Designing a minibinder for an RNA methyltransferase

A tryptophan, the bulkiest of the amino acids, sits on a helix of the target site, amid other helices and several loops. The target is a bacterial RNA 2-O ribose methyltransferase substrate binding domain-containing protein, and the binder is a 90-residue minibinder of two helices joined by a loop. Every structure and outcome here reflects a computed view of the interface, with nothing measured in a laboratory.

Target sequence: MISQSKLKYYSSLLQKKYRRDEKKFLVEGKKLVEEGLQQNRYPCEIIFITNEFKENNEEFIFSSLRNFQFEIIRTIDFNRLCDTQQPQGIVAVFQIPLNDEQPKLVSRKIIYLEEIADPGNLGTIIRTCDWFGYSQILLSKNCVELFNPKVIRASMGSLFHLSVSENVELPFLLSLKKLGFEILCSDLEGKIFSEIEKPEKVILCFSSEADGPSSALVAASDYQITIPKTCPTARQEGNAESLNVASASAILLNYFS

Starting binder sequence: GRRIRRRLRRERESLREFARHLRAAIALEADRIAFLIEEAESGSGSDPDEDQEEIREAFRELMRLIRLLARVMMEEFFAELFEEEEERRR

This is the structural model for those sequences.
Amino acid sequence: MISQSKLKYYSSLLQKKYRRDEKKFLVEGKKLVEEGLQQNRYPCEIIFITNEFKENNEEFIFSSLRNFQFEIIRTIDFNRLCDTQQPQGIVAVFQIPLNDEQPKLVSRKIIYLEEIADPGNLGTIIRTCDWFGYSQILLSKNCVELFNPKVIRASMGSLFHLSVSENVELPFLLSLKKLGFEILCSDLEGKIFSEIEKPEKVILCFSSEADGPSSALVAASDYQITIPKTCPTARQEGNAESLNVASASAILLNYFS
Amino acid sequence: GRRIRRRLRRERESLREFARHLRAAIALEADRIAFLIEEAESGSGSDPDEDQEEIREAFRELMRLIRLLARVMMEEFFAELFEEEEERRR
């Protein structure tokens, strides 16, 4: 039986402040927990499960959890650890490694996300990057927190596959230009992506749909790029139901991949 | 003539390239829909009404991608026909 002190400590990780201070985050759900354990990008500290989950998932526990520390707790205590309304009965605590002052370069193809505030969009873009083989994402200061439970779920496990660095500012991107990187920012206007010769080293930048790229990012960029607006329509509001930022980014990400 | 044919060829090739990337985006959105359905069936999502709305929106996005692909493919087809007609006029 879990102590109330321990339960209070781990349930505090539902709040951004405590995730930041403790350098830990929660992952809810069998599939996402399994992905996190298999990838081992973030060390697993402990796993909590309910008796119902144990009774219904004995093979999973035997095969996937046997090398990890887990505790069976009462459903009433377990519910204090959950972000979802219908929890599956498994949640894991992962540790966030110590942050370096500067991101380490691990790829010649870097994705920069500027002010992506919607957790669904951020998670989906992370999934999209993983899908097309990108391995390094840099997030600007005003993005939604990477370890927000909604971001983790929307990434469909891709968070565990990629190098994602938070709070990366434009001076760092400019420093990469000295190493031969070209900066391409996505916008409603710009060169059609197929007209751009693919750089050997590239930073692809995507920004919020509402505001587009900041003037500072545009000024730092070598090119603004766009996807074709295939046909004008009689209704511009029909194009307001255009592709969301994640779907639009997929077209560009596949081209440059 | 020759200048017109080169322009039509570049247009056709650009449309073909765009269609290729649209197909990749469609595959990705289909994968996301499958994931959302599995999450809803296993009980790991939000409440059932929110899960259904998320799935419906994902299908709407897939349909937008498919309609765009169809339009691009039709434009590519007409570009090919105009290129062939221009060759016959030589």
């Amino acid at each position: 039986m879990i102590s109330q002190s321990k339960l209070k400590y781990y349930s505090s990780l539902l709040q951004k402040k405590y995730r930041r201070d403790e350098k830990k985050f929660l992952v809810e759900g069998k599939k996402l927990v399994e992905e996190g354990l298999q990838q081992n990008r973030y060390p697993c500290e402990i796993i909590f499960i309910t008796n119902e989950f144990k009774e219904n998932n004995e093979e999973f526990i035997f095969s996937s959890l046997r090398n990890f520390q887990f505790e069976i707790i009462r459903t009433i205590d377990f519910n204090r650890l959950c972000d979802t309304q219908q929890p599956q009965g498994i949640v894991a605590v992962f540790q966030i490694p110590l942050n370096d002052e500067q991101p380490k370069l691990v790829s010649r193809k870097i994705i920069y996300l500027e002010e992506i505030a919607d957790p669904g969009n951020l998670g989906t873009i992370i999934r999209t990057c993983d899908w097309f083989g990108y391995s390094q994402i840099l997030l600007s200061k005003n993005c939604v927190e990477l370890f927000n439970p909604k971001v983790i779920r929307a990434s469909m496990g891709s968070l565990f596959h990629l190098s994602v660095s938070e709070n990366v500012e434009l001076p760092f991107l400019l420093s990469l230009k000295k190493l031969g990187f070209e900066i391409l920012c996505s916008d409603l206007e710009g060169k059609i992506f197929s007209e751009i010769e693919k750089p050997e080293k590239v930073i692809l930048c995507f920004s919020s749909e509402a505001d587009g790229p900041s003037s500072a990012l545009v000024a730092a960029s070598d090119y603004q790029i766009t996807i074709p607006k295939t046909c004008p329509t009689a209704r511009q509001e029909g194009n307001a139901e255009s592709l969301n930022v994640a779907s639009a980014s997929a077209i560009l990400l596949n081209y440059f991949s | 003539g020759r200048r017109i044919r080169r322009r039509l060829r570049r247009e056709r090739e650009s449309l073909r390239e765009f269609a290729r990337h649209l197909r990749a985006a469609i595959a990705l959105e289909a994968d996301r829909i499958a994931f959302l359905i599995e999450e809803a069936e296993s009980g790991s999502g939000s409440d059932p009404d929110e899960d259904q709305e998320e799935i419906r929106e994902a299908f709407r996005e897939l349909m937008r991608l498919i309609r765009l692909l169809a339009r691009v493919m039709m434009e590519e087809f007409f570009a090919e026909l105009f290129e062939e007609e221009e060759e016959r006029r030589r």

Each variant is made from the current lead, the best design so far, and is compared with it. The starting binder holds that role first.

Binder Leu68, on helix 2, only grazes target Thr230 and Leu243. What does L68D do?

Result: It is predicted to destabilize the complex greatly, and no reliable binding pose emerges. So faint a contact hardly explains this, though a charge here may upset the packing of the binder's own helices.

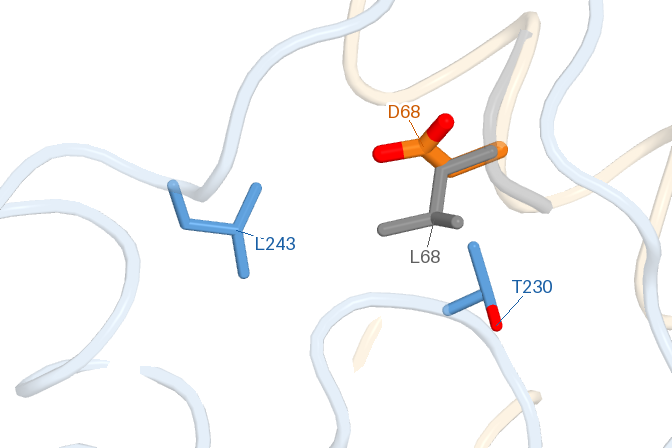
L68D beside target Thr230 and Leu243, with the old side chain in gray, the new one in orange and target residues in blue. Throughout, dashed lines are the polar contacts of just the one model drawn; the text follows the consensus of the predictions, so the two can differ.

Binder Leu28, on helix 1, rests against target Thr128 and Trp131. How does L28F fare?

Result: Strong destabilization is predicted. The ring keeps those partners and adds target Thr124 and Arg127, while binder Arg67 gains a salt bridge to target Glu241. The added contacts do not explain the loss, but the ring may be too bulky for this spot.

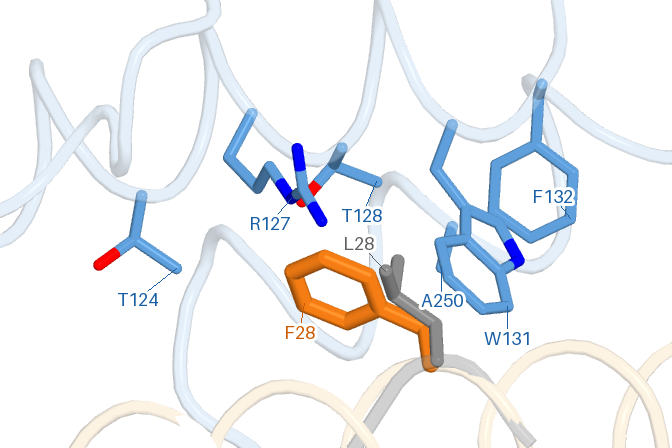
L28F among target Thr124, Arg127, Thr128, Trp131 and Phe132.

What if the same leucine, against target Thr128 and Trp131, undergoes L28E?

Result: This too is predicted to destabilize the complex severely, leaving the binder's placement uncertain. Burying a carboxylate is probably costly. Together, the variants suggest that this position needs a nonpolar side chain of moderate size.

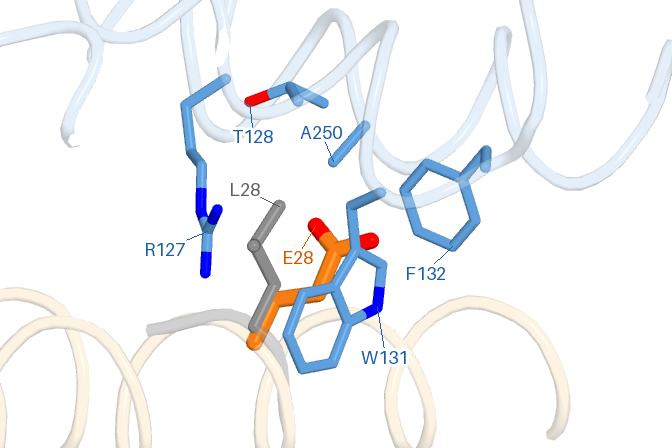
L28E, laid onto the earlier design's pose, near target Arg127, Thr128, Trp131 and Phe132.

Binder Leu22, on helix 1, touches target Ile251. What follows from L22Q?

Result: The complex is predicted to be far less stable, with no dependable pose. A polar amide probably gives up favorable contact with water and gets little back from the isoleucine.

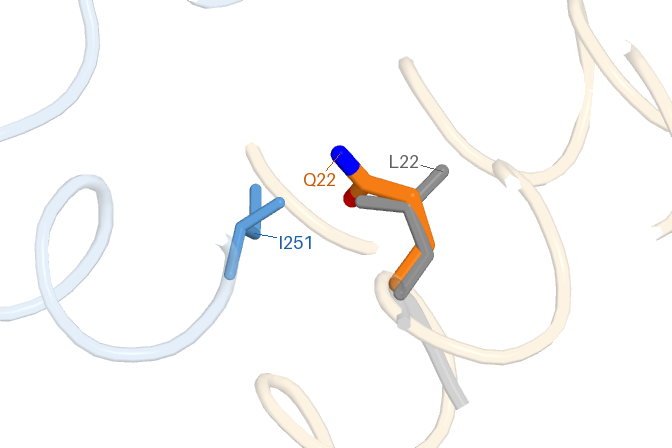
L22Q next to target Ile251.

Binder Ala27, on helix 1, just brushes target Trp131. What is the effect of A27K?

Result: The edit is predicted to destabilize the complex. Lysine lies against target Trp131, but binder Asp31 loses its contact with that ring. Elsewhere, binder Glu54 gains a salt bridge to target Lys150. Confining a flexible, charged side chain may cost more than these contacts return.

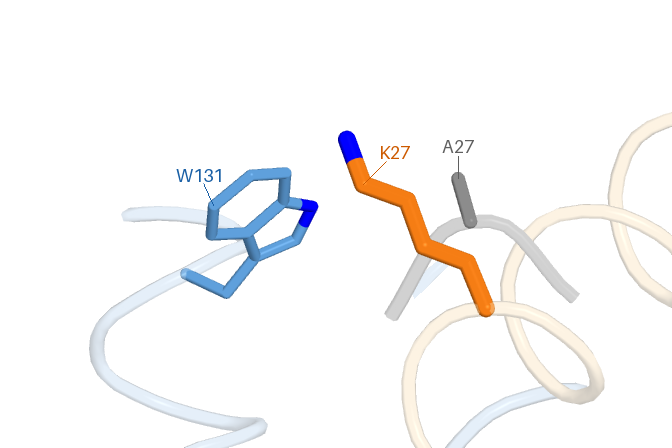
A27K next to target Trp131.

Binder Ser44, in the loop, touches target Gln88 and hydrogen bonds to it. How does S44A compare?

Result: Predicted stability is essentially unchanged, and the edit is not kept. Alanine loses the hydrogen bond and only skims target Thr84. Water can probably replace this bond at little cost.

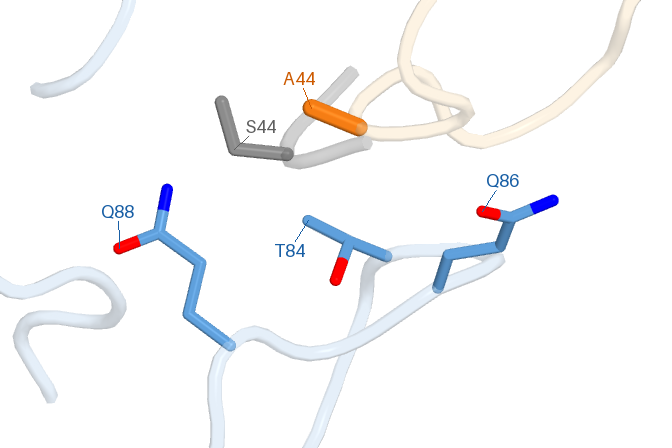
S44A near target Thr84, Gln86 and Gln88.

Binder Phe35, on helix 1, leans on target Met156. What happens with F35V?

Result: The complex is predicted to be about as stable as before, so the current lead stays. Valine still reaches target Met156, and binder Leu36 joins it there, perhaps making up for the missing ring.

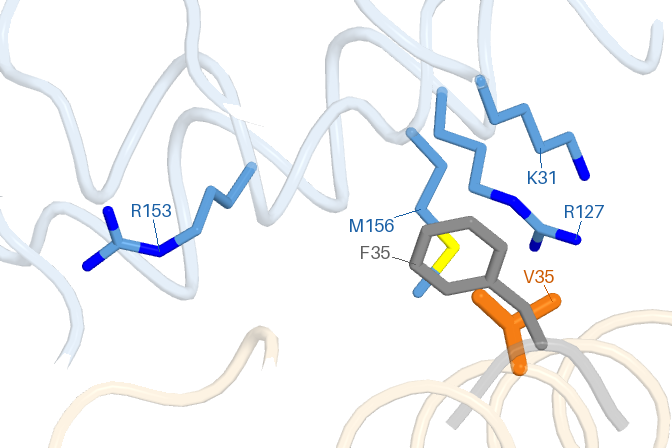
F35V near target Lys31, Arg127, Arg153 and Met156.

Binder Phe18, on helix 1, sits among target Phe193, Pro228 and Ile251. What does F18V do?

Result: It is predicted to destabilize the complex, although binder Arg67 gains a salt bridge to target Glu241. Valine still meets target Phe193 and Pro228 but loses Ile251, and probably leaves this hydrophobic pocket underfilled.

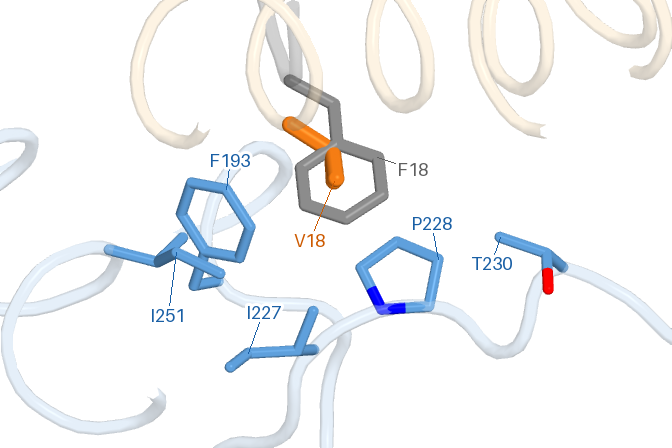
F18V among target Phe193, Ile227, Pro228 and Ile251.

Binder Glu17, on helix 1, lies along target Tyr255. How does E17F turn out?

Result: A large loss of stability is predicted. The phenylalanine finds no lasting partner, and binder His21 loses contact with target Ile251. This stretch of helix may have shifted, so an aromatic neighbor is no guarantee that a new ring will stack.

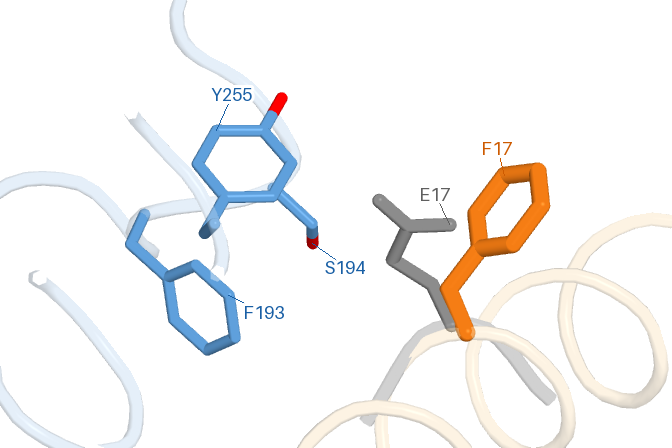
E17F near target Phe193, Ser194 and Tyr255.

Binder Pro48, at the start of helix 2, makes glancing contact with target Gln86. What comes of P48Q?

Result: The edit is predicted to be neutral and is not carried forward. Glutamine touches the same residue just as lightly, suggesting that neither side chain contributes much.

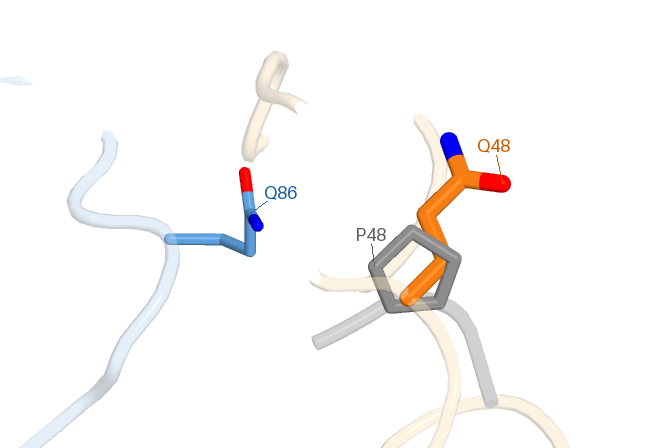
P48Q next to target Gln86.

Binder Glu61, on helix 2, fits against target Leu243, Asn244 and Ser247, hydrogen bonding to Ser247 and to the backbone of Asn244. What is the effect of E61L?

Result: It is predicted to destabilize the complex greatly, and the binder cannot be placed with confidence. A leucine side chain cannot accept hydrogen bonds, so it probably leaves these polar target groups without a partner.

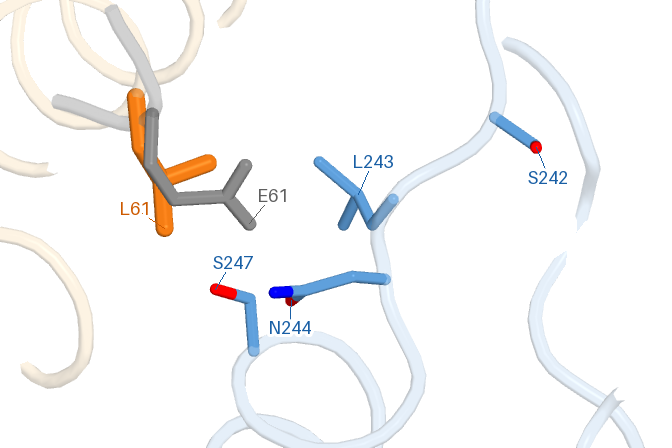
E61L near target Ser242, Leu243, Asn244 and Ser247.

Back at binder Phe18, which contacts target Phe193, Pro228 and Ile251, how does F18D fare?

Result: Severe destabilization is predicted, with no trustworthy pose. Valine is small but still nonpolar, whereas aspartate also brings a charge into the pocket, which likely accounts for the larger penalty.

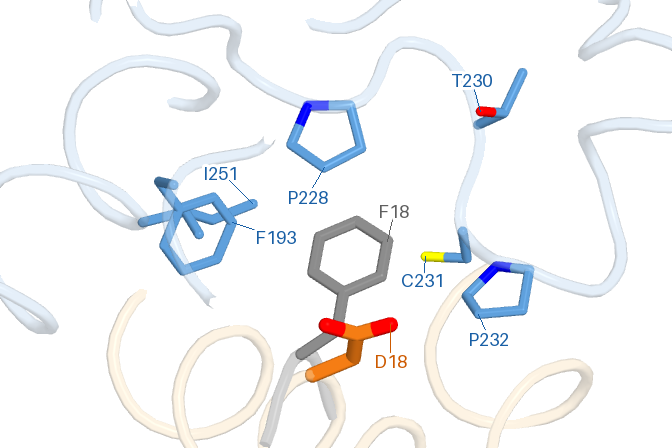
F18D among target Phe193, Pro228, Thr230 and Ile251.

Binder His21, on helix 1, contacts target Phe193, Ile251, Asn254 and Tyr255, with a hydrogen bond to Asn254. What does H21L do?

Result: It is predicted to stabilize the complex, and this variant becomes the current lead. Leucine keeps the same neighbors without the hydrogen bond. Binder Ala24 loses contact with target Phe132 and Asn254, as does binder Leu28 with target Thr128. A better match to the largely hydrophobic surroundings seems to outweigh those losses.

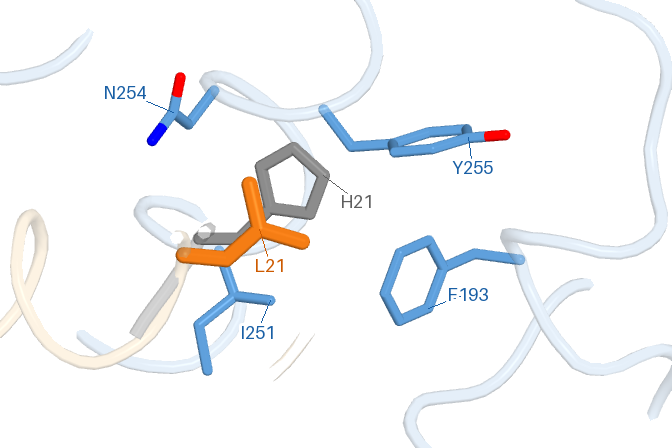
H21L among target Phe193, Ile251, Asn254 and Tyr255.

With H21L in place, binder Leu65 on helix 2 touches target Leu243 and Ser247. What follows from adding L65F?

Result: The edit is predicted to destabilize the complex sharply and is dropped. The ring keeps target Ser247 but trades Leu243 for Ile251. Binder Glu61 loses its hydrogen bond to the backbone of target Asn244, and contacts along helix 1 rearrange. The larger side chain may push helix 2 out of position.

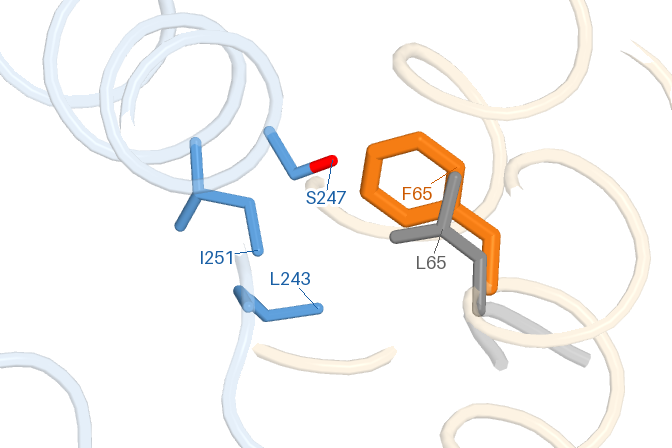
L65F near target Leu243, Ser247 and Ile251.

In the current lead, binder Ala27 on helix 1 has no consistent contact with the target. How does A27F compare?

Result: The edit is predicted to stabilize the complex and is kept. The new ring settles against target Trp131. Binder Gly43 gains a backbone hydrogen bond with target Gln86 and binder Pro48 meets target Gln85, while binder Leu68 leaves target Thr230. Lysine also reaches the tryptophan, so the benefit probably comes from offering it a rigid, uncharged aromatic surface, although the two edits are made on different leads.

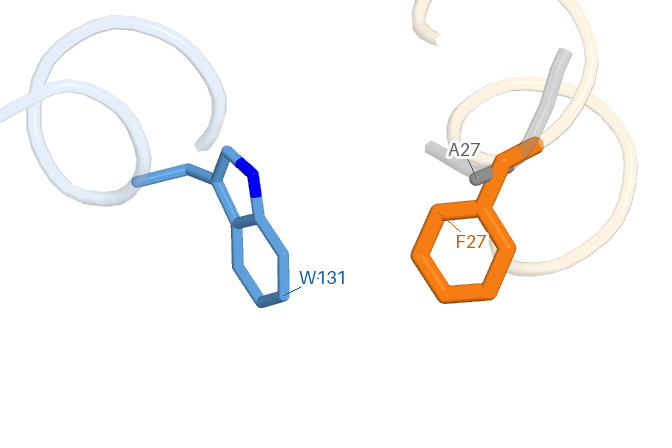
A27F next to target Trp131.

The best design overall is H21L+A27F. Its complex is predicted to be far more stable than the starting one, and its interface is modelled with confidence.

Final binder sequence: GRRIRRRLRRERESLREFARLLRAAIFLEADRIAFLIEEAESGSGSDPDEDQEEIREAFRELMRLIRLLARVMMEEFFAELFEEEEERRR

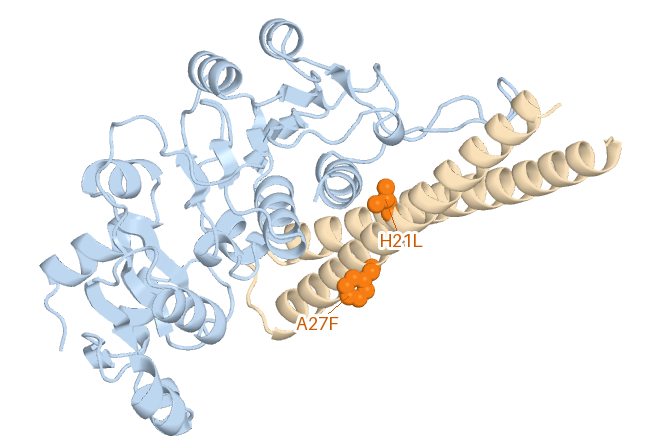
The final complex, with the target in pale blue, the binder in pale orange and the side chains of H21L+A27F as orange spheres.

The predictions favor a binder whose first helix covers two hydrophobic patches. At the patch around target Phe193 and Ile251, they favor a large nonpolar side chain such as phenylalanine at binder position 18, with leucines at 21 and 22. Around target Trp131, they favor an aromatic ring at binder position 27 and a side chain of leucine's size and character at 28. On helix 2, they favor binder Glu61 for its hydrogen bonds to target Asn244 and Ser247, with binder Leu65 alongside. Binder Glu17 and Leu68 are also best kept, for less obvious reasons.

The predictions argue against charge at binder positions 18, 27, 28 and 68, a polar side chain at 22, a nonpolar one at 61, and phenylalanine at 17, 28 or 65. Binder positions 35, 44 and 48 tolerate the edits tried. Across the site, predicted stability follows the match of size and polarity more closely than it follows added contacts.